Paired mutations in an antibody Fv directed at a MoaD/ThiS family protein

The binder covered a strand, the following loop and one face of a helix on a MoaD/ThiS family protein from Chloroflexota. Glutamates and lysines on this surface surrounded a small nonpolar patch. All structures and changes in binding described here were computed, not measured.

Target: MKIEVNLVAAYKLIAQKGRLTLELPEKSSVHDVIKAVVKTAPALKSHWLEKDGSPSQQLHPFLNGDDVSTLSEGLNTCLETGDSLEFIPPLSGG

Starting Fv: VH: QVQLQESGPGLVKPSETLSLTCTVSGSSLSKDDFHWVRQPPGKGLEGLGVISDGSSVRYNSALMSRVTISKDNSKSQVSLKMSSLTAADTAVYYCARSDSPYQLDVWGQGTTVTVSS VL: DIQMTQSPSSLSASLGDRVTISCSASQGINFYVNWYQQKPDGTVKLLIYYTDDLHSGVPSRFSGSGSGTDYTLTISSLQPEDIATYYCQQAFSLPLTFGGGTKLEIK

Predicted structure:
Amino acid sequence: MKIEVNLVAAYKLIAQKGRLTLELPEKSSVHDVIKAVVKTAPALKSHWLEKDGSPSQQLHPFLNGDDVSTLSEGLNTCLETGDSLEFIPPLSGG
Amino acid sequence: QVQLQESGPGLVKPSETLSLTCTVSGSSLSKDDFHWVRQPPGKGLEGLGVISDGSSVRYNSALMSRVTISKDNSKSQVSLKMSSLTAADTAVYYCARSDSPYQLDVWGQGTTVTVSS
Amino acid sequence: DIQMTQSPSSLSASLGDRVTISCSASQGINFYVNWYQQKPDGTVKLLIYYTDDLHSGVPSRFSGSGSGTDYTLTISSLQPEDIATYYCQQAFSLPLTFGGGTKLEIK
């Protein structure tokens, strides 16, 4: 299945690319996309993954405009062909 | 803690139907995907198909006309039926569990099936 | 179907040697390769998934690498318990397909 990934602001600069089209197996999840993007753009690894390989709690992907944290399965939400994921870095201001 | 155990006949005759059962412990059949994999003597591993947590089935395209995979949640059993057996179906048959996508992280010990008249 | 070509089919090495096993897919599989160890008694275990992720309990002397169509399993220092047959498997699309295996023996 094909998934569109958009990397915004600092993530676009770190990856040196703002848009990716990924080909993934059936039943792939948002978590699987995070891992696939890190394989494609390794400079994102320290920003997106903890030392144990789990996704950072600061990572806020949006699936077709919806914050994935509001979905019942969270990062385990399964994807479909044509889905779009957007990764936006947290705003500083705290 | 998930354990898989295959069982079935050791010897079957050509043209008959093979019936194998995989008994699953330590997990629910509605949670994981389950695969059948076989290995002919002296040869490599061949995937036969998968039954999903939602009970949908995907088969090896070369064998799909002869293979049926099903499950019985109340008995914690996954079943394989294979019709029209020939000597080429002689193999060790394994069941295996996967997480998505398709990493077979728990295997049964396998059961040997010989097809001979 | 995606064909997996594994080489060598057999390999003999000394204890402490670095061992490399290669696997080639008939099309790009985007890092979706897993590696399995089959002991002489027929027991099969997952070693590595997604190219280079070690399965729980797998010794760190095992590693994986590759991209596109070409992938490798490496044992950095061969141990007696590593006598086994090793299989690659693509996890990109159904049906799941395996390489032909590499039988590893110690000299």

Binder residues are marked HC (heavy chain) or LC (light chain), and unmarked residues belong to the target. Numbering is sequential along each chain and follows no antibody scheme. Each mutant was made from, and compared with, the best design so far (the incumbent).

(1) HC Ser52Thr and LC Phe92Arg replaced a serine that grazed Lys27 and a ring that lay against Glu23 and Leu24. When they were introduced, predicted binding weakened sharply. No reliable pose emerged, so a loss of nonpolar packing on the strand was only a possible cause.

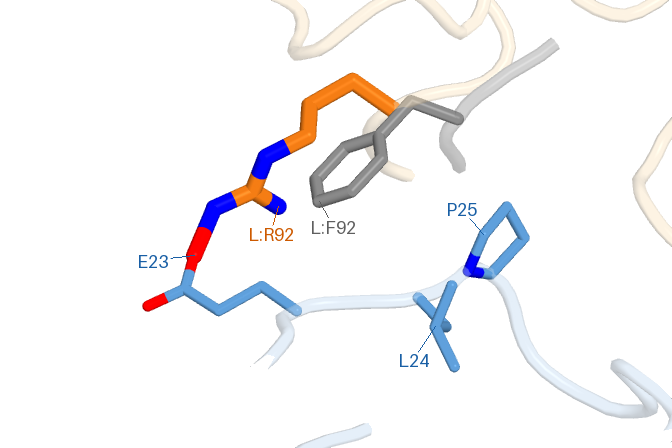
LC Phe92Arg beside Glu23, Leu24 and Pro25, with the old side chain gray, the new one orange and target residues blue. In every panel, a dashed line is a polar contact in that particular model; the discussion ignores those that don't recur across predictions.

(2) LC Tyr50Glu removed a ring that rested on Lys35 and Lys39 and hydrogen-bonded to the Ala36 backbone, while LC Asp52Trp removed a salt bridge to Lys39. With both installed, the Fv proved a far inferior binder in prediction. It could not be placed confidently, perhaps because neighboring holds on the helix had been changed together.

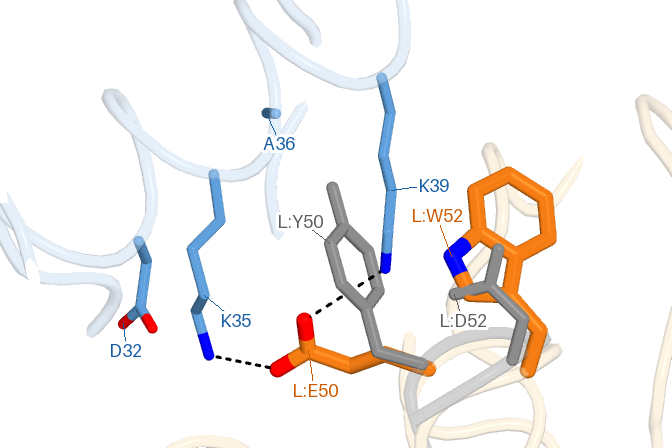
LC Tyr50Glu and LC Asp52Trp with Asp32, Lys35, Ala36 and Lys39.

(3) LC Phe31Trp and LC Phe92Leu changed rings that packed on Lys39 and on Glu23 and Leu24, respectively. Modelled binding came out stronger, and this mutant became the incumbent. The tryptophan reached Thr40 as well as Lys39, and the leucine kept the strand contacts. Broader coverage of the helix may have helped, although neither mutation was tested alone.

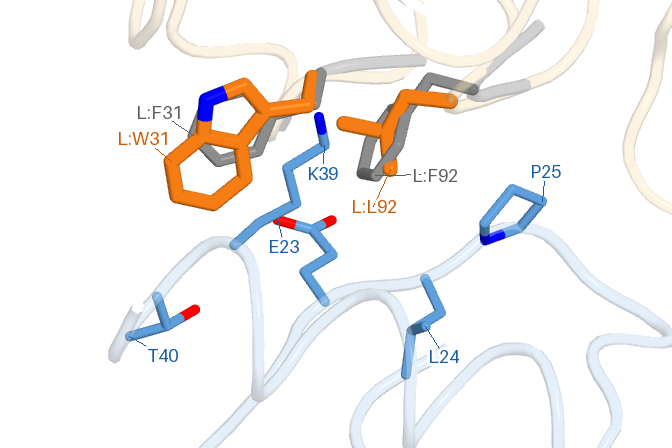
LC Phe92Leu and LC Phe31Trp with Glu23, Leu24, Pro25, Lys39 and Thr40.

(4) HC Ser52Tyr, at the fringe of Lys27, was paired with HC Pro101Met, where the proline rested on Pro25. The Fv became a weaker predicted binder, and the pair was dropped. The tyrosine hydrogen-bonded to Glu26 and packed on Lys27, but the methionine met Asp32 instead of Pro25, and HC Ser100 lost its hydrogen bond to the Lys27 backbone. A poorer fit against the target loop may have outweighed the new contacts.

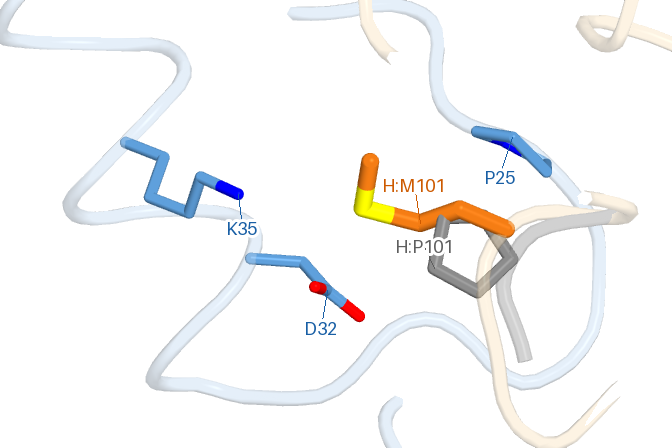
HC Pro101Met with Pro25, Asp32 and Lys35.

(5) LC Asp53Gln neutralized a salt-bridge partner of Lys35, and LC Leu92Tyr enlarged the side chain against Glu23 and Leu24. The mutant showed a large loss of predicted affinity. Without a dependable pose, the missing charge and the bulkier, more polar ring both remained possible causes.

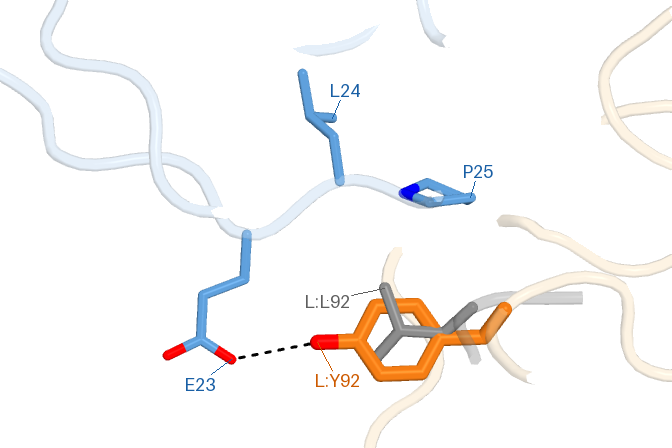
LC Leu92Tyr with Glu23, Leu24 and Pro25.

(6) HC Asp53Glu lengthened an acid paired with Lys27, and LC Tyr50Gln replaced the ring contacting Lys35, Ala36 and Lys39. The computed result was a large loss of binding. The glutamate kept the salt bridge, while the glutamine hydrogen-bonded to Lys35 and met Lys39 through packing and a backbone hydrogen bond. HC Ser100 again lost its bond to Lys27. Polar contacts seemed a poor substitute for an aromatic face lying along the lysines' hydrocarbon stems.

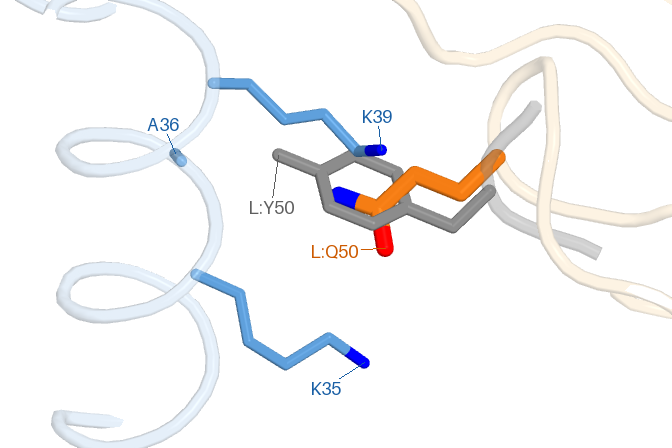
LC Tyr50Gln with Lys35, Ala36 and Lys39.

(7) LC Tyr32Pro replaced a ring covering Leu24 and Pro25, and LC Leu92Pro replaced the leucine on Glu23 and Leu24. When both were introduced, predicted binding fell steeply, and no trustworthy pose was found. Proline restricts the backbone and offers less surface, so the mutations may have distorted the binder's loops and uncovered the nonpolar patch.

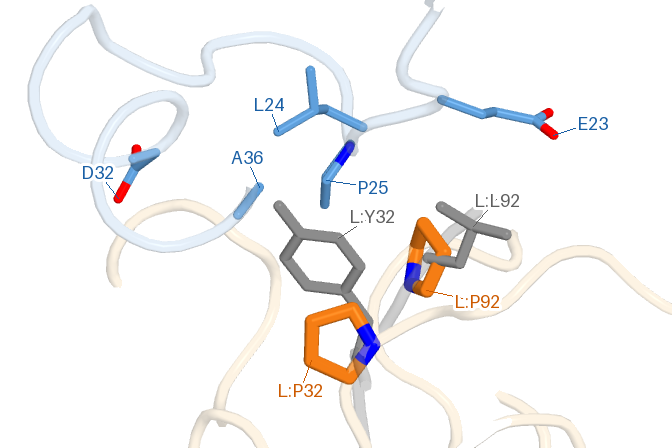
LC Tyr32Pro and LC Leu92Pro laid onto the earlier design's pose, with Glu23, Leu24, Pro25, Asp32 and Ala36.

(8) HC Ser52Tyr returned, now with HC Asp53Lys. The serine had only brushed Lys27, whereas the aspartate had formed a salt bridge to it. With these installed, the Fv proved a superior predicted binder and became the incumbent. The tyrosine again hydrogen-bonded to Glu26 and packed on Lys27, while the lysine found no steady partner. HC Asp33 and HC Ser100 also lost their bonds to Lys27. The ring's contacts may have compensated, but they had not sufficed in mutant 4, and the gain was not fully explained.

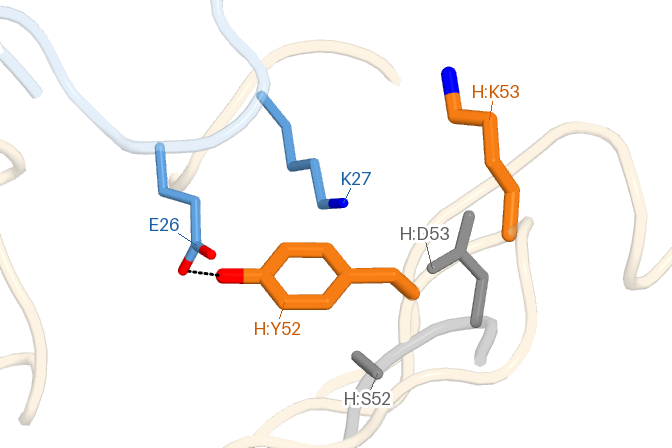
HC Ser52Tyr and HC Asp53Lys with Glu26 and Lys27.

(9) HC Gln103Arg changed a residue with no steady target contact, and LC Trp31Ile removed the ring spanning Lys39 and Thr40. Modelled binding came out far weaker than for the incumbent. The arginine stayed unengaged, and the isoleucine reached only Lys39. LC Tyr50 lost its packing on Lys35 and Lys39, and LC Asp53 switched from Lys35 to Lys39, suggesting that the large ring had helped seat its neighbors on the helix.

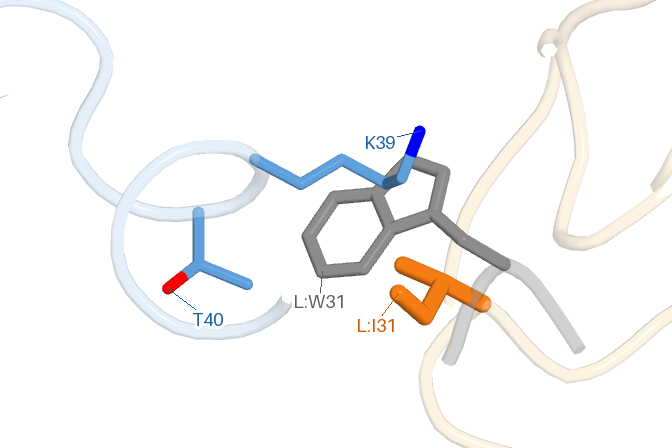
LC Trp31Ile with Lys39 and Thr40.

(10) HC Tyr52Val and LC Tyr50Arg replaced the rings engaging Glu26 and Lys27 in the loop and Lys35 and Lys39 in the helix. The predicted result was a severe loss of binding. The valine made no lasting contact. The arginine paired with Asp32 and packed on Lys35, but LC Asp53 lost its bridge to Lys35. The new ion pair apparently could not make up for these losses.

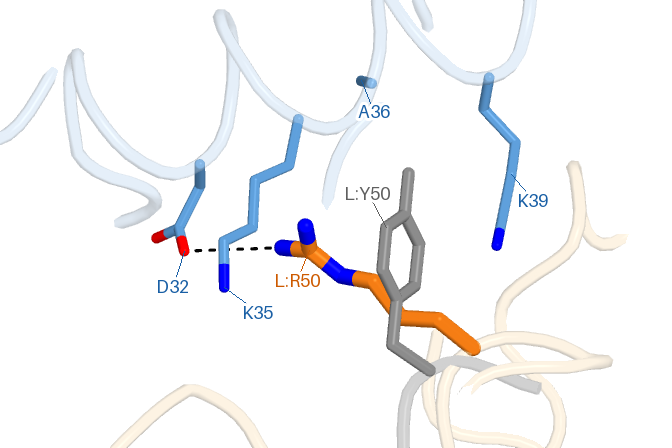
LC Tyr50Arg with Asp32, Lys35, Ala36 and Lys39.

(11) HC Ser56Val altered a serine that skimmed Lys27, and LC Tyr50Val shortened the side chain on Lys35 and Lys39. On their introduction, computed binding weakened greatly. HC Val56 had no steady contact, and LC Val50 met only Lys39, through packing and a backbone hydrogen bond. Valine was probably too short to span both lysines.

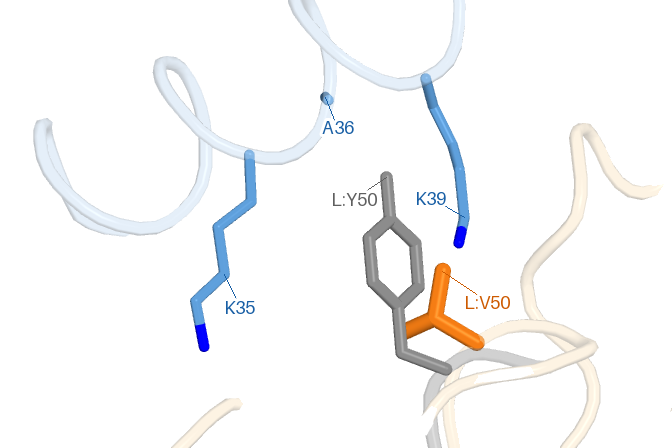
LC Tyr50Val with Lys35, Ala36 and Lys39.

(12) HC Ser56Asp changed the same serine near Lys27, and LC Ser93Lys changed one with no stable target contact. With both in place, the Fv proved a better binder in the model and became the incumbent. The aspartate formed a salt bridge with Lys27, and the lysine formed one with Glu23. Complementary charges at little-used positions plausibly added attraction without sacrificing packing, although their shares could not be separated.

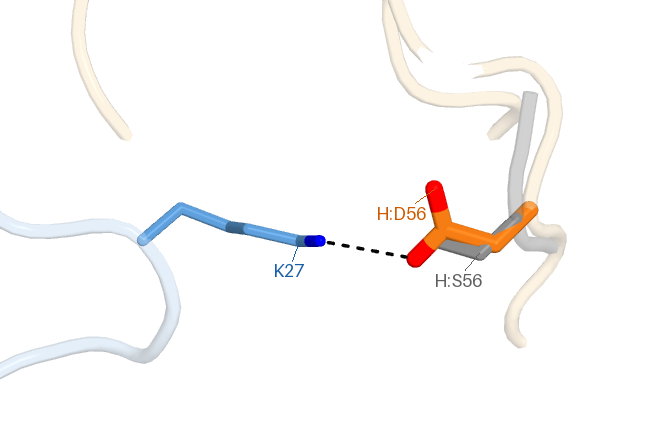
HC Ser56Asp with Lys27.

(13) HC Tyr102Ile replaced a ring on Pro25, and LC Leu92Asn put a polar group in place of the leucine on Glu23 and Leu24. The Fv became a weaker predicted binder. The isoleucine lost contact, the asparagine only grazed Pro25, HC Pro101 left Pro25, and LC Asn30 lost its hydrogen bond to the Glu23 backbone. HC Tyr52 and HC Arg58 gained packing on Glu26, and HC Ser100 bonded to Asp32, but this apparently did not offset the loosened hold on the nonpolar patch.

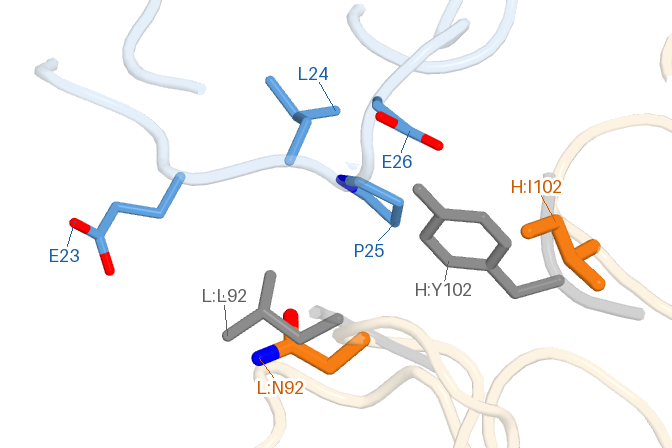
LC Leu92Asn and HC Tyr102Ile with Glu23, Leu24, Pro25 and Glu26.

(14) HC Pro101Ala trimmed a residue lying on Pro25 and Lys27, and LC Tyr50Ser trimmed the one on Lys35 and Lys39. The mutant showed a loss of predicted affinity. The alanine made no steady contact, the serine made only a backbone hydrogen bond to Lys39, and LC Asp53 shifted from Lys35 to Lys39. Reduced packing was the likely cause.

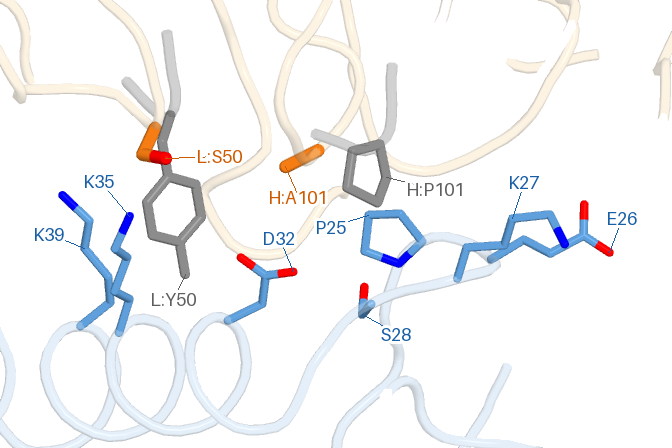
LC Tyr50Ser and HC Pro101Ala with Pro25 to Ser28, Asp32, Lys35 and Lys39.

(15) HC Tyr52Arg replaced the ring on Lys27, and LC Thr51Asp replaced a threonine at the edge of Lys39. The computed result was a loss of binding, and the incumbent stood. The arginine bridged to Glu26 and the aspartate to Lys39, but the arginine also sat close to Lys27, which lost its bridge to HC Asp56. Repulsion between the positive charges may have outweighed the new pairs.

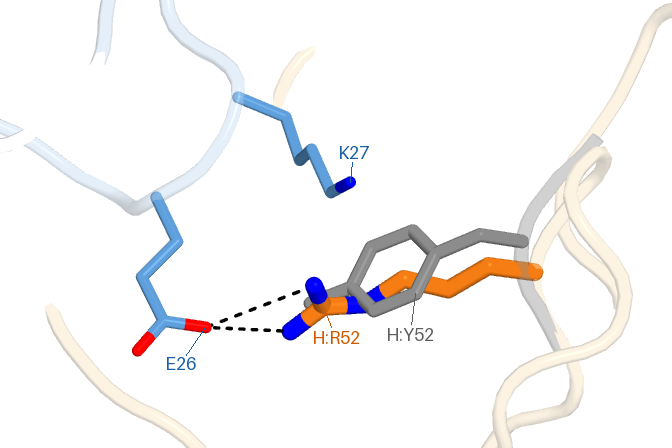
HC Tyr52Arg with Glu26 and Lys27.

The best design was mutant 12, which carried HC Ser52Tyr, HC Asp53Lys, HC Ser56Asp, LC Phe31Trp, LC Phe92Leu and LC Ser93Lys. Its interface was modelled with confidence, and its predicted binding was far better than that of the starting Fv.

Final Fv: VH: QVQLQESGPGLVKPSETLSLTCTVSGSSLSKDDFHWVRQPPGKGLEGLGVIYKGSDVRYNSALMSRVTISKDNSKSQVSLKMSSLTAADTAVYYCARSDSPYQLDVWGQGTTVTVSS VL: DIQMTQSPSSLSASLGDRVTISCSASQGINWYVNWYQQKPDGTVKLLIYYTDDLHSGVPSRFSGSGSGTDYTLTISSLQPEDIATYYCQQALKLPLTFGGGTKLEIK

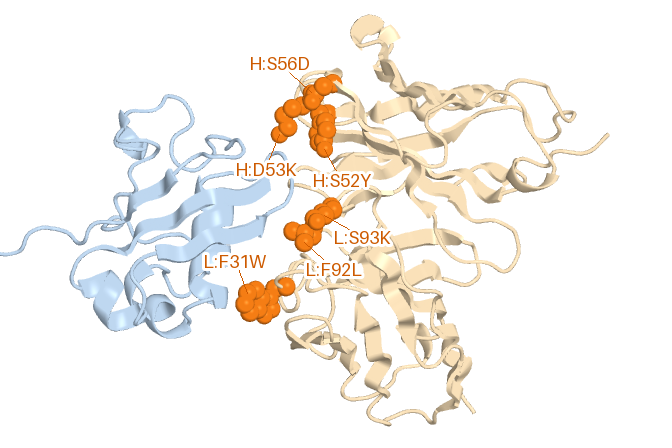
The final complex, with the target pale blue, the binder pale orange and side chains that differ from the start as orange spheres.

Because mutations came in pairs, preferences at single positions remained inferences. On the helix, the predictions favored large aromatics across Lys35, Lys39 and Thr40 (LC Tyr50 and LC Trp31), with acids pairing the lysines (LC Asp52 and LC Asp53). Around Leu24 and Pro25, they favored nonpolar or aromatic packing from LC Tyr32, LC Leu92, HC Pro101 and HC Tyr102. They also favored a ring and an acid at Lys27 (HC Tyr52 and HC Asp56) and basic partners for Glu23 and Glu26 (LC Lys93 and HC Arg58). They argued against prolines at LC 32 and LC 92, polar residues at LC 92, arginine at HC 52 and, most consistently, replacing LC Tyr50, even where the substitute made new polar contacts.